Q: The target is 12051_t:CDS:1 from Ambispora.

Target sequence: MFRHKIIRIQTASRKACISYDAPSHLSITWGKLTVTKLHNEGRQLWSLVPATAPNQTDGLWLINVDANLALRYDLDTGDIFPAPLDKKDMSFVWSVNRIQVWKDQEDYAFSPIGKPHRRMTTEVVEVPAFSNGTVCHAIHIMNIRLVGDAGSPANQAWVIKPEVLPSLTPEKAITDSPIYAVGAY

Starting binder: MKYSSHRSIYRAIRIISKFFKKVKNGEEIPKEEIKEVIDLVEFIIKEGGDSEYLQNFLKFLKSLLK

Predicted starting complex, target first:
Amino acid sequence: MFRHKIIRIQTASRKACISYDAPSHLSITWGKLTVTKLHNEGRQLWSLVPATAPNQTDGLWLINVDANLALRYDLDTGDIFPAPLDKKDMSFVWSVNRIQVWKDQEDYAFSPIGKPHRRMTTEVVEVPAFSNGTVCHAIHIMNIRLVGDAGSPANQAWVIKPEVLPSLTPEKAITDSPIYAVGAY
Amino acid sequence: MKYSSHRSIYRAIRIISKFFKKVKNGEEIPKEEIKEVIDLVEFIIKEGGDSEYLQNFLKFLKSLLK
Repeated sequence: MFRHKIIRIQTASRKACISYDAPSHLSITWGKLTVTKLHNEGRQLWSLVPATAPNQTDGLWLINVDANLALRYDLDTGDIFPAPLDKKDMSFVWSVNRIQVWKDQEDYAFSPIGKPHRRMTTEVVEVPAFSNGTVCHAIHIMNIRLVGDAGSPANQAWVIKPEVLPSLTPEKAITDSPIYAVGAY
Repeated sequence: MKYSSHRSIYRAIRIISKFFKKVKNGEEIPKEEIKEVIDLVEFIIKEGGDSEYLQNFLKFLKSLLK
């Protein structure tokens, strides 16, 4: 069990990870969870905290280090989004389960507590980009949501990379660019 | 920036994507449907905060009504 660890939650390819995307010039990603390229910013760092919710022994809160917001889910819509932690709200409580998608990799699934067949899943969404008020091309956004585990899709497999208290240097490259993540399964 | 609900932002992305698919396919979109999408986007701006992107999308939608 990953108690009190600071981690990155990487795609199975390990080329991208879950990030809290602060407001940016792209604006479609304002205050939003995205799957983006690796960088040394706290926006990609999560703290796994044992949940103190009643009658839960293996539940975890997933707290973004930089934003101090916890991942919350909505079972009816499948939405996953950051919100201020409410310790009494079970929609913040996750289970992390070992799965096997690739032989030489420790893959994990993230599921709502008590709902192991609903999994955190990457989703690519296509939206217009504008130039001078007209559509000029398409942009692809990689999001996360809950999807059922039928067929054990590769886009529901995550790699947990523990970090030893990150050393954030002042000159680190800050990249707000969304990843075009077609190959980032 | 003011965000009243992250959930509304996720809903907006799906609505924008669905509408964009219709536009790309050359589908004729009823004016009433366009007005409904405008109302939804304006509600999301009020609740979840404005952005340059959402204002451009509104401008695009309104141009389809003319």

A: Every structure and every effect on binding described here is a computed prediction, not a measurement.

Q: What does Arg11Tyr, in the binder's first helix, do?

A: It ranks about the same, so the starting design stays. Arg11 only grazes the target's Thr77 and tyrosine finds no lasting partner, suggesting that little is at stake here.

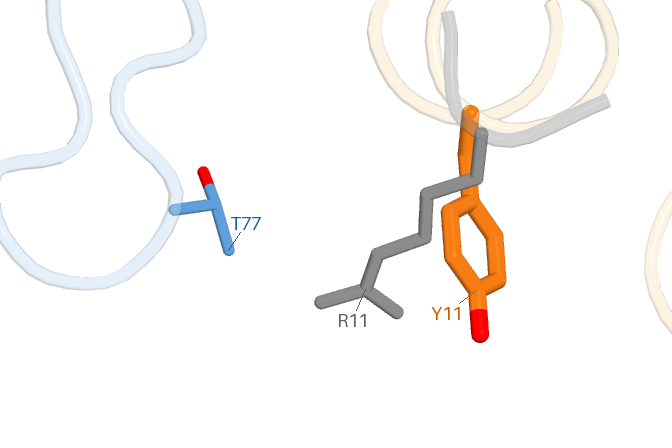
Arg11Tyr beside target Thr77, with the old side chain gray, the new one orange and target residues blue. Throughout, dashed lines are the polar contacts of just the one model drawn; only those that persist from model to model count as bonds in the text.

Q: And Asn56Trp, in the third helix?

A: It is predicted to bind far worse and is dropped. Asn56 rests against the target's Phe130, but with tryptophan the binder cannot be placed reliably. The large ring may not fit there.

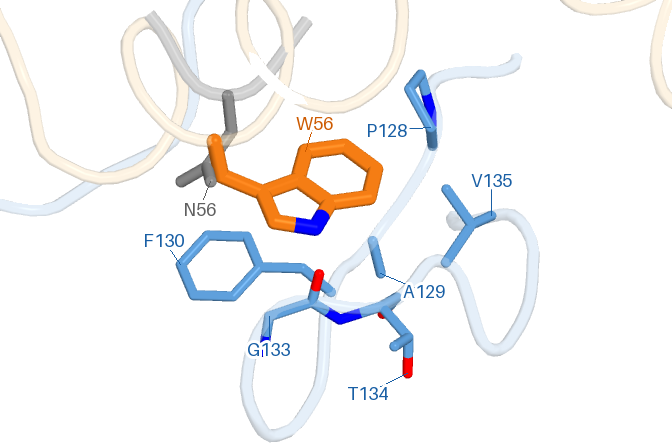
Asn56Trp with target Pro128, Phe130, Gly133 and Val135.

Q: What about Tyr53Leu with Phe57Arg, in the same helix?

A: The pair ranks far lower and is discarded. Both original rings touch the target's Phe130, and Tyr53 also meets its Ser27, Ile28 and Pro128, hydrogen-bonding to the proline's backbone. The variant has no dependable binding position. Losing aromatic packing is a plausible cause, though neither mutation is isolated.

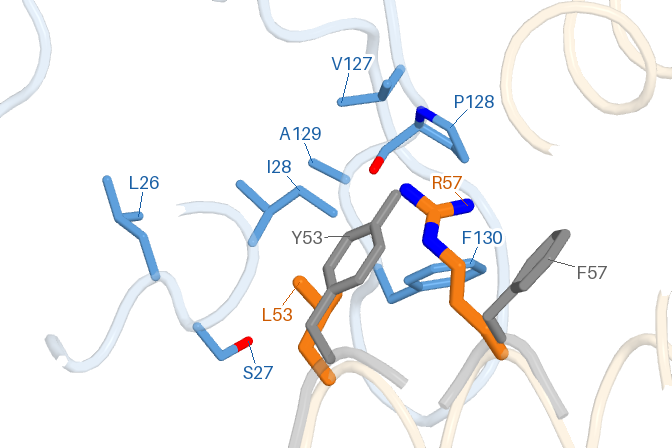
Tyr53Leu and Phe57Arg laid onto the earlier pose, near target Ile28, Pro128 and Phe130.

Q: How does Ile9Met, in the first helix, fare with Phe60Trp, in the third?

A: This is predicted to bind better and becomes the best design so far. Met9 keeps isoleucine's contact with the target's Trp30 and adds its Ile28, while Trp60, like phenylalanine, lies against target Phe130 and Val135. Either larger reach or a broader ring could cover these hydrophobic surfaces more fully.

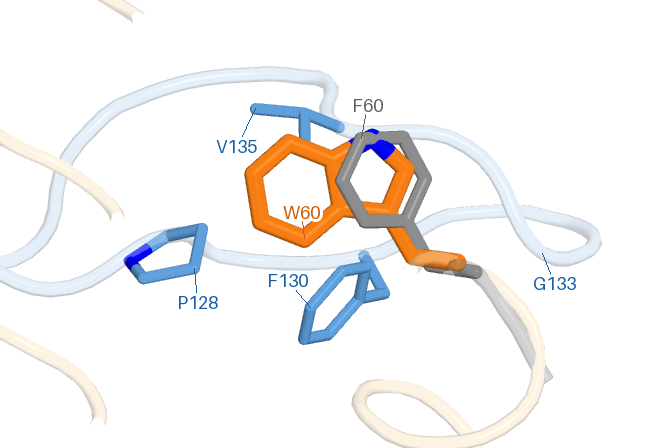
Phe60Trp with target Pro128, Phe130, Gly133 and Val135.

Q: What happens with Arg7Tyr, in the opening loop, plus Glu52Phe and Tyr53Arg, in the third helix?

A: The combination is predicted to be very damaging and is not kept. Beforehand, Arg7 forms a salt bridge with target Asp74, Glu52 has no regular partner, and Tyr53 sits against target Ile28, Pro128 and Phe130. Afterward, no convincing complex emerges, perhaps because the salt bridge and the ring at 53 disappear together.

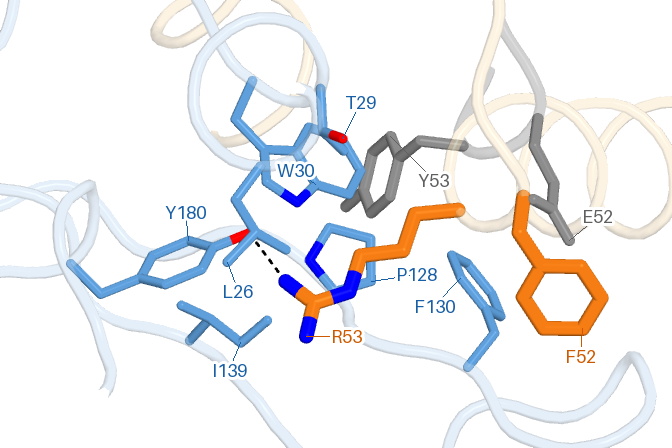
Tyr53Arg and Glu52Phe with target Leu26, Trp30, Pro128 and Phe130.

Q: What does Arg11Met do?

A: It is predicted to be tolerated, without displacing the best design so far. Arg11 has no persistent contact here, and methionine only brushes target Asp79. Other contacts come and go: binder Arg7 gains a salt bridge to that aspartate, while binder Tyr10 loses a hydrogen bond to the target's Leu33 backbone.

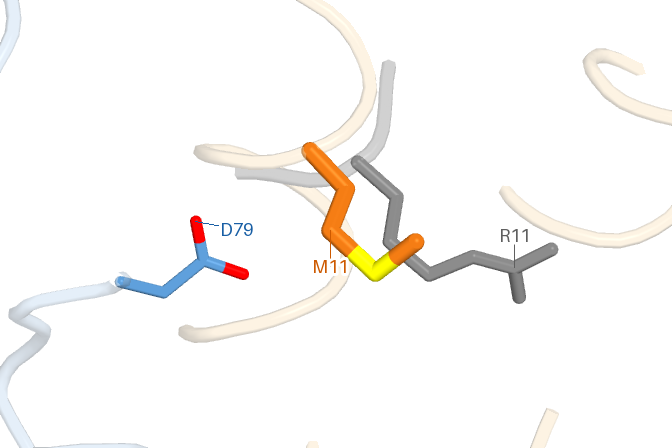
Arg11Met beside target Asp79.

Q: And Ser51Lys, in the loop before the third helix, with Glu52Ala and Phe57Trp?

A: They rank lower and are left behind. Positions 51 and 52 hold no stable contact before or after, and Trp57 still meets target Phe130. However, binder Ile13 loses target Ile28, and binder Tyr53 loses its packing against target Pro128. The bulkier ring may disturb its neighbors, but the other mutations could contribute.

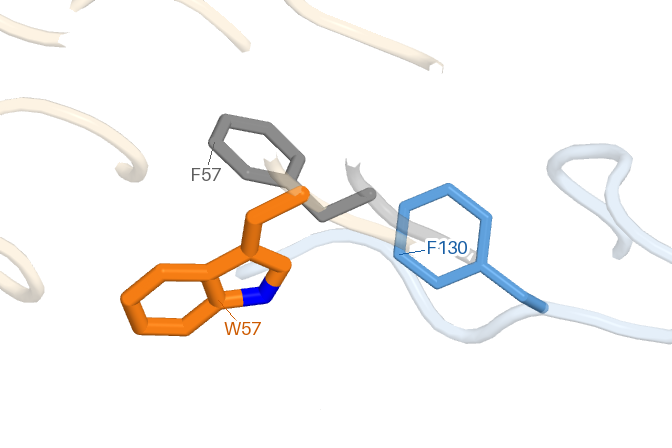
Phe57Trp beside target Phe130.

Q: How about Phe20Trp, in the first helix?

A: The ranking hardly moves, so Phe20 stays. Both rings cover the target's Glu126, Val127, Pro128 and Val135. Tryptophan gives up target Ala138, while binder Asn56 gains a hydrogen bond to the target's Gly133 backbone. The smaller ring seems sufficient.

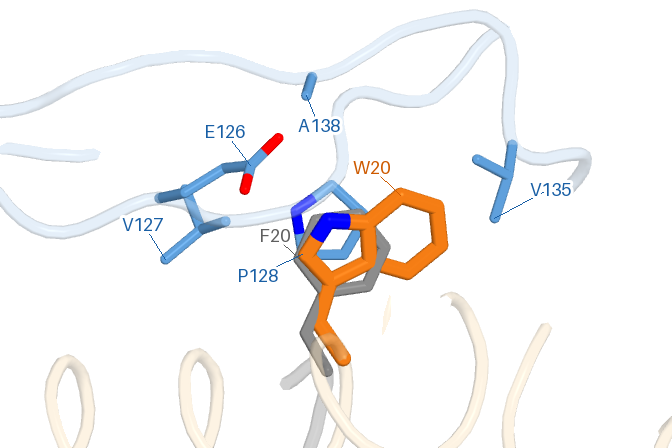
Phe20Trp with target Glu126, Val127, Pro128, Val135 and Ala138.

Q: What comes of Asn56Ala?

A: It is predicted to bind about equally well and is not adopted. Alanine touches target Phe130 just as asparagine does. Given the tryptophan round, size seems to matter more here than the amide group.

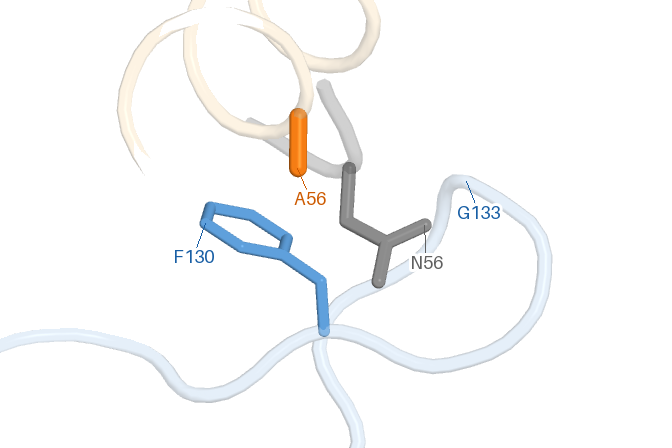
Asn56Ala with target Phe130 and Gly133.

Q: And Ser17Lys, in the first helix?

A: Predicted binding is worse, so serine remains. Its hydrogen bond to the target's Glu126 backbone gives way to lysine lying against target Val125, and binder Phe20 loses target Val135. A long side chain may crowd the space between the helix and this target strand.

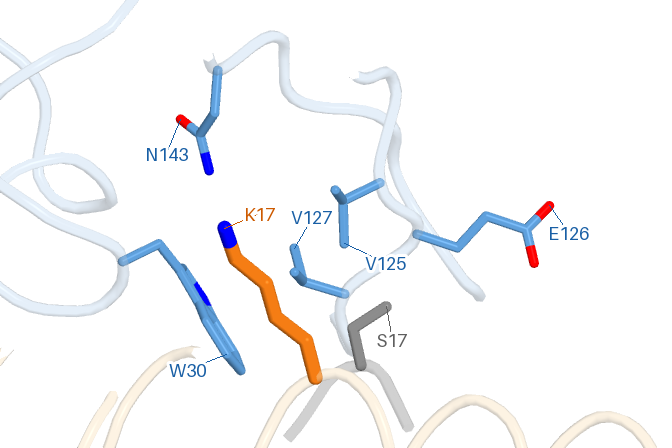
Ser17Lys with target Val125, Glu126 and Val127.

Q: What does Phe57Asn do?

A: It ranks far lower and is rejected. Phe57 leans on the target's Phe130, whereas the asparagine variant has no reliable placement. A small polar amide probably cannot replace that contact between hydrophobic rings.

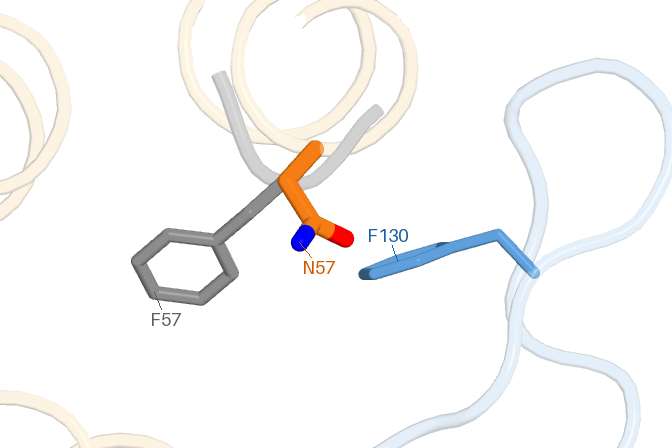
Phe57Asn laid onto the earlier pose, beside target Phe130.

Q: What about Ser5Lys and His6Tyr, in the opening loop, with Ser17Ala?

A: Together they are predicted to be advantageous, giving a new best design so far. Position 5 stays unengaged. Tyr6 exchanges histidine's hydrogen bond and packing with target Tyr20 for a nonpolar target patch of Leu69, Phe81, Ala83 and Pro84. Ala17 loses serine's hydrogen bond but touches target Val125. Binder Lys2, Tyr3 and Leu54 also pick up target Asp86, Phe92 and Trp30, respectively. Broader packing may explain the gain, though no single mutation can be credited.

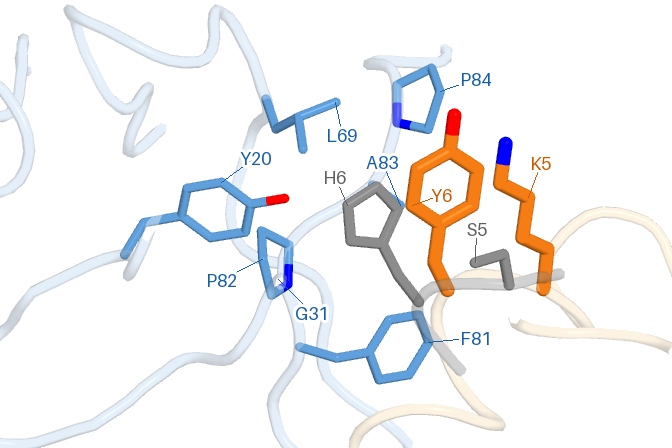
His6Tyr and Ser5Lys with target Tyr20, Leu69, Phe81, Ala83 and Pro84.

Q: How do Arg11Met and Ile13Leu, in the first helix, fare with Asn56Gln?

A: They rank about level, and none is carried forward. Position 11 loses a faint contact with target Asp79, and position 13 moves from target Ile28 and Lys32 to Val125 and Ile141. Gln56 retains target Phe130 but not the hydrogen bond to its Gly133. One hydrophobic contact may simply stand in for another.

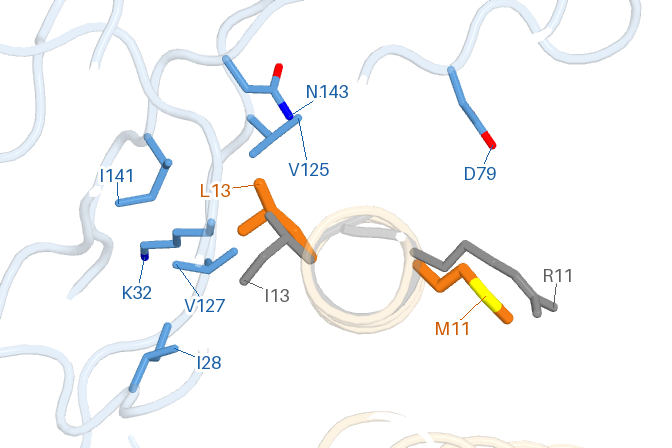
Ile13Leu and Arg11Met with target Ile28, Lys32, Asp79, Val125 and Ile141.

Q: And Ala17Leu with Glu52Asp?

A: This variant is predicted to bind far worse and is set aside. Leu17 meets target Val125 as alanine does, but Asp52 lacks the backbone hydrogen bond that Glu52 now makes with target His25. Binder Ile16 loses target Val127, and binder Tyr3 trades packing for hydrogen bonds. Crowding at 17 would fit the lysine round, although Asp52 may share the blame.

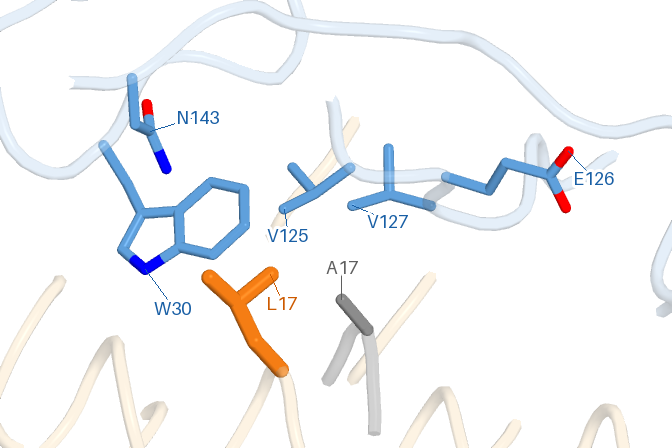
Ala17Leu with target Val125, Glu126 and Val127.

Q: What does Tyr10Asn, in the first helix, do?

A: It ranks higher and becomes the best design so far. Tyr10 only skims target Lys32, whereas Asn10 hydrogen-bonds to the backbones of target Leu33 and Ile144, and through its own backbone to target Asn143. The binder shifts: its Ser8 gains target Phe81 and its Met9 gains target Ala22 and Pro23, while its Lys2 and Tyr3 lose contacts. The short amide probably lets the helix settle closer to the target's strands.

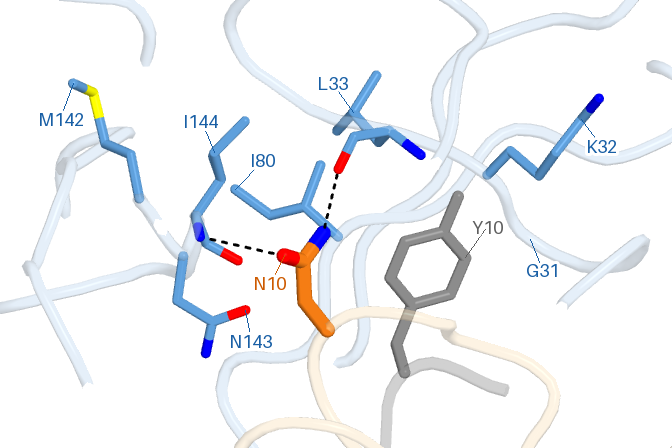
Tyr10Asn with target Lys32, Leu33, Asn143 and Ile144.

Q: What about Tyr53Arg with Asn56Asp?

A: The pair is predicted to be damaging and is dropped. Tyr53 touches target His25, Leu26 and Phe130 and hydrogen-bonds to its Pro128 backbone; arginine instead forms a salt bridge with target Asp176. Asp56 keeps target Phe130 but loses Gly133. The binder moves, and its Met9 leaves target Ala22, Pro23 and Ile28. The salt bridge apparently cannot repay the lost packing.

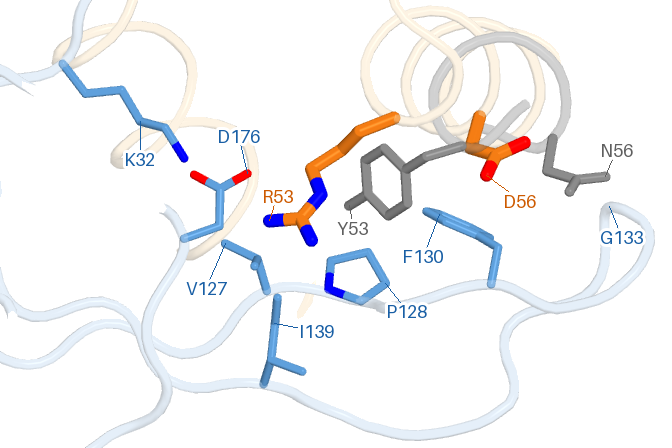
Tyr53Arg and Asn56Asp with target Pro128, Phe130, Gly133 and Asp176.

Q: Which design ranks highest overall?

A: The one carrying Ser5Lys, His6Tyr, Ile9Met, Tyr10Asn, Ser17Ala and Phe60Trp. It is predicted to bind far better than the start, with a confidently modelled interface.

Its sequence is: MKYSKYRSMNRAIRIIAKFFKKVKNGEEIPKEEIKEVIDLVEFIIKEGGDSEYLQNFLKWLKSLLK

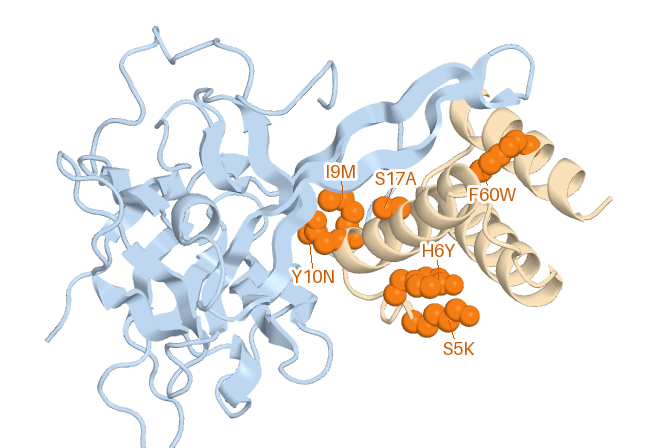
The whole final complex, with the target pale blue, the binder pale orange and side chains that differ from the start as orange spheres.

Q: What does this target want from a binder?

A: The predictions favor aromatic side chains at binder positions 20, 53, 57 and 60, around the target's Pro128, Phe130 and Val135. Phe57 has direct support, while every replacement of Tyr53 ranks lower but comes with other mutations. Along the first helix, they favor asparagine at 10 to hydrogen-bond with the target's backbone, hydrophobic residues at 9, 13 and 16, and a small one at 17.

The binder's Arg7, Arg14 and Lys24 form modelled salt bridges with target Asp74, Asp79 and Glu126, respectively, though none is tested alone. Binder Arg11 also ends up paired with Asp79, but tolerates replacement before the binder shifts.

The predictions argue against long side chains at 17, tryptophan at 56, and exchanging the rings at 53 and 57 for polar or charged groups.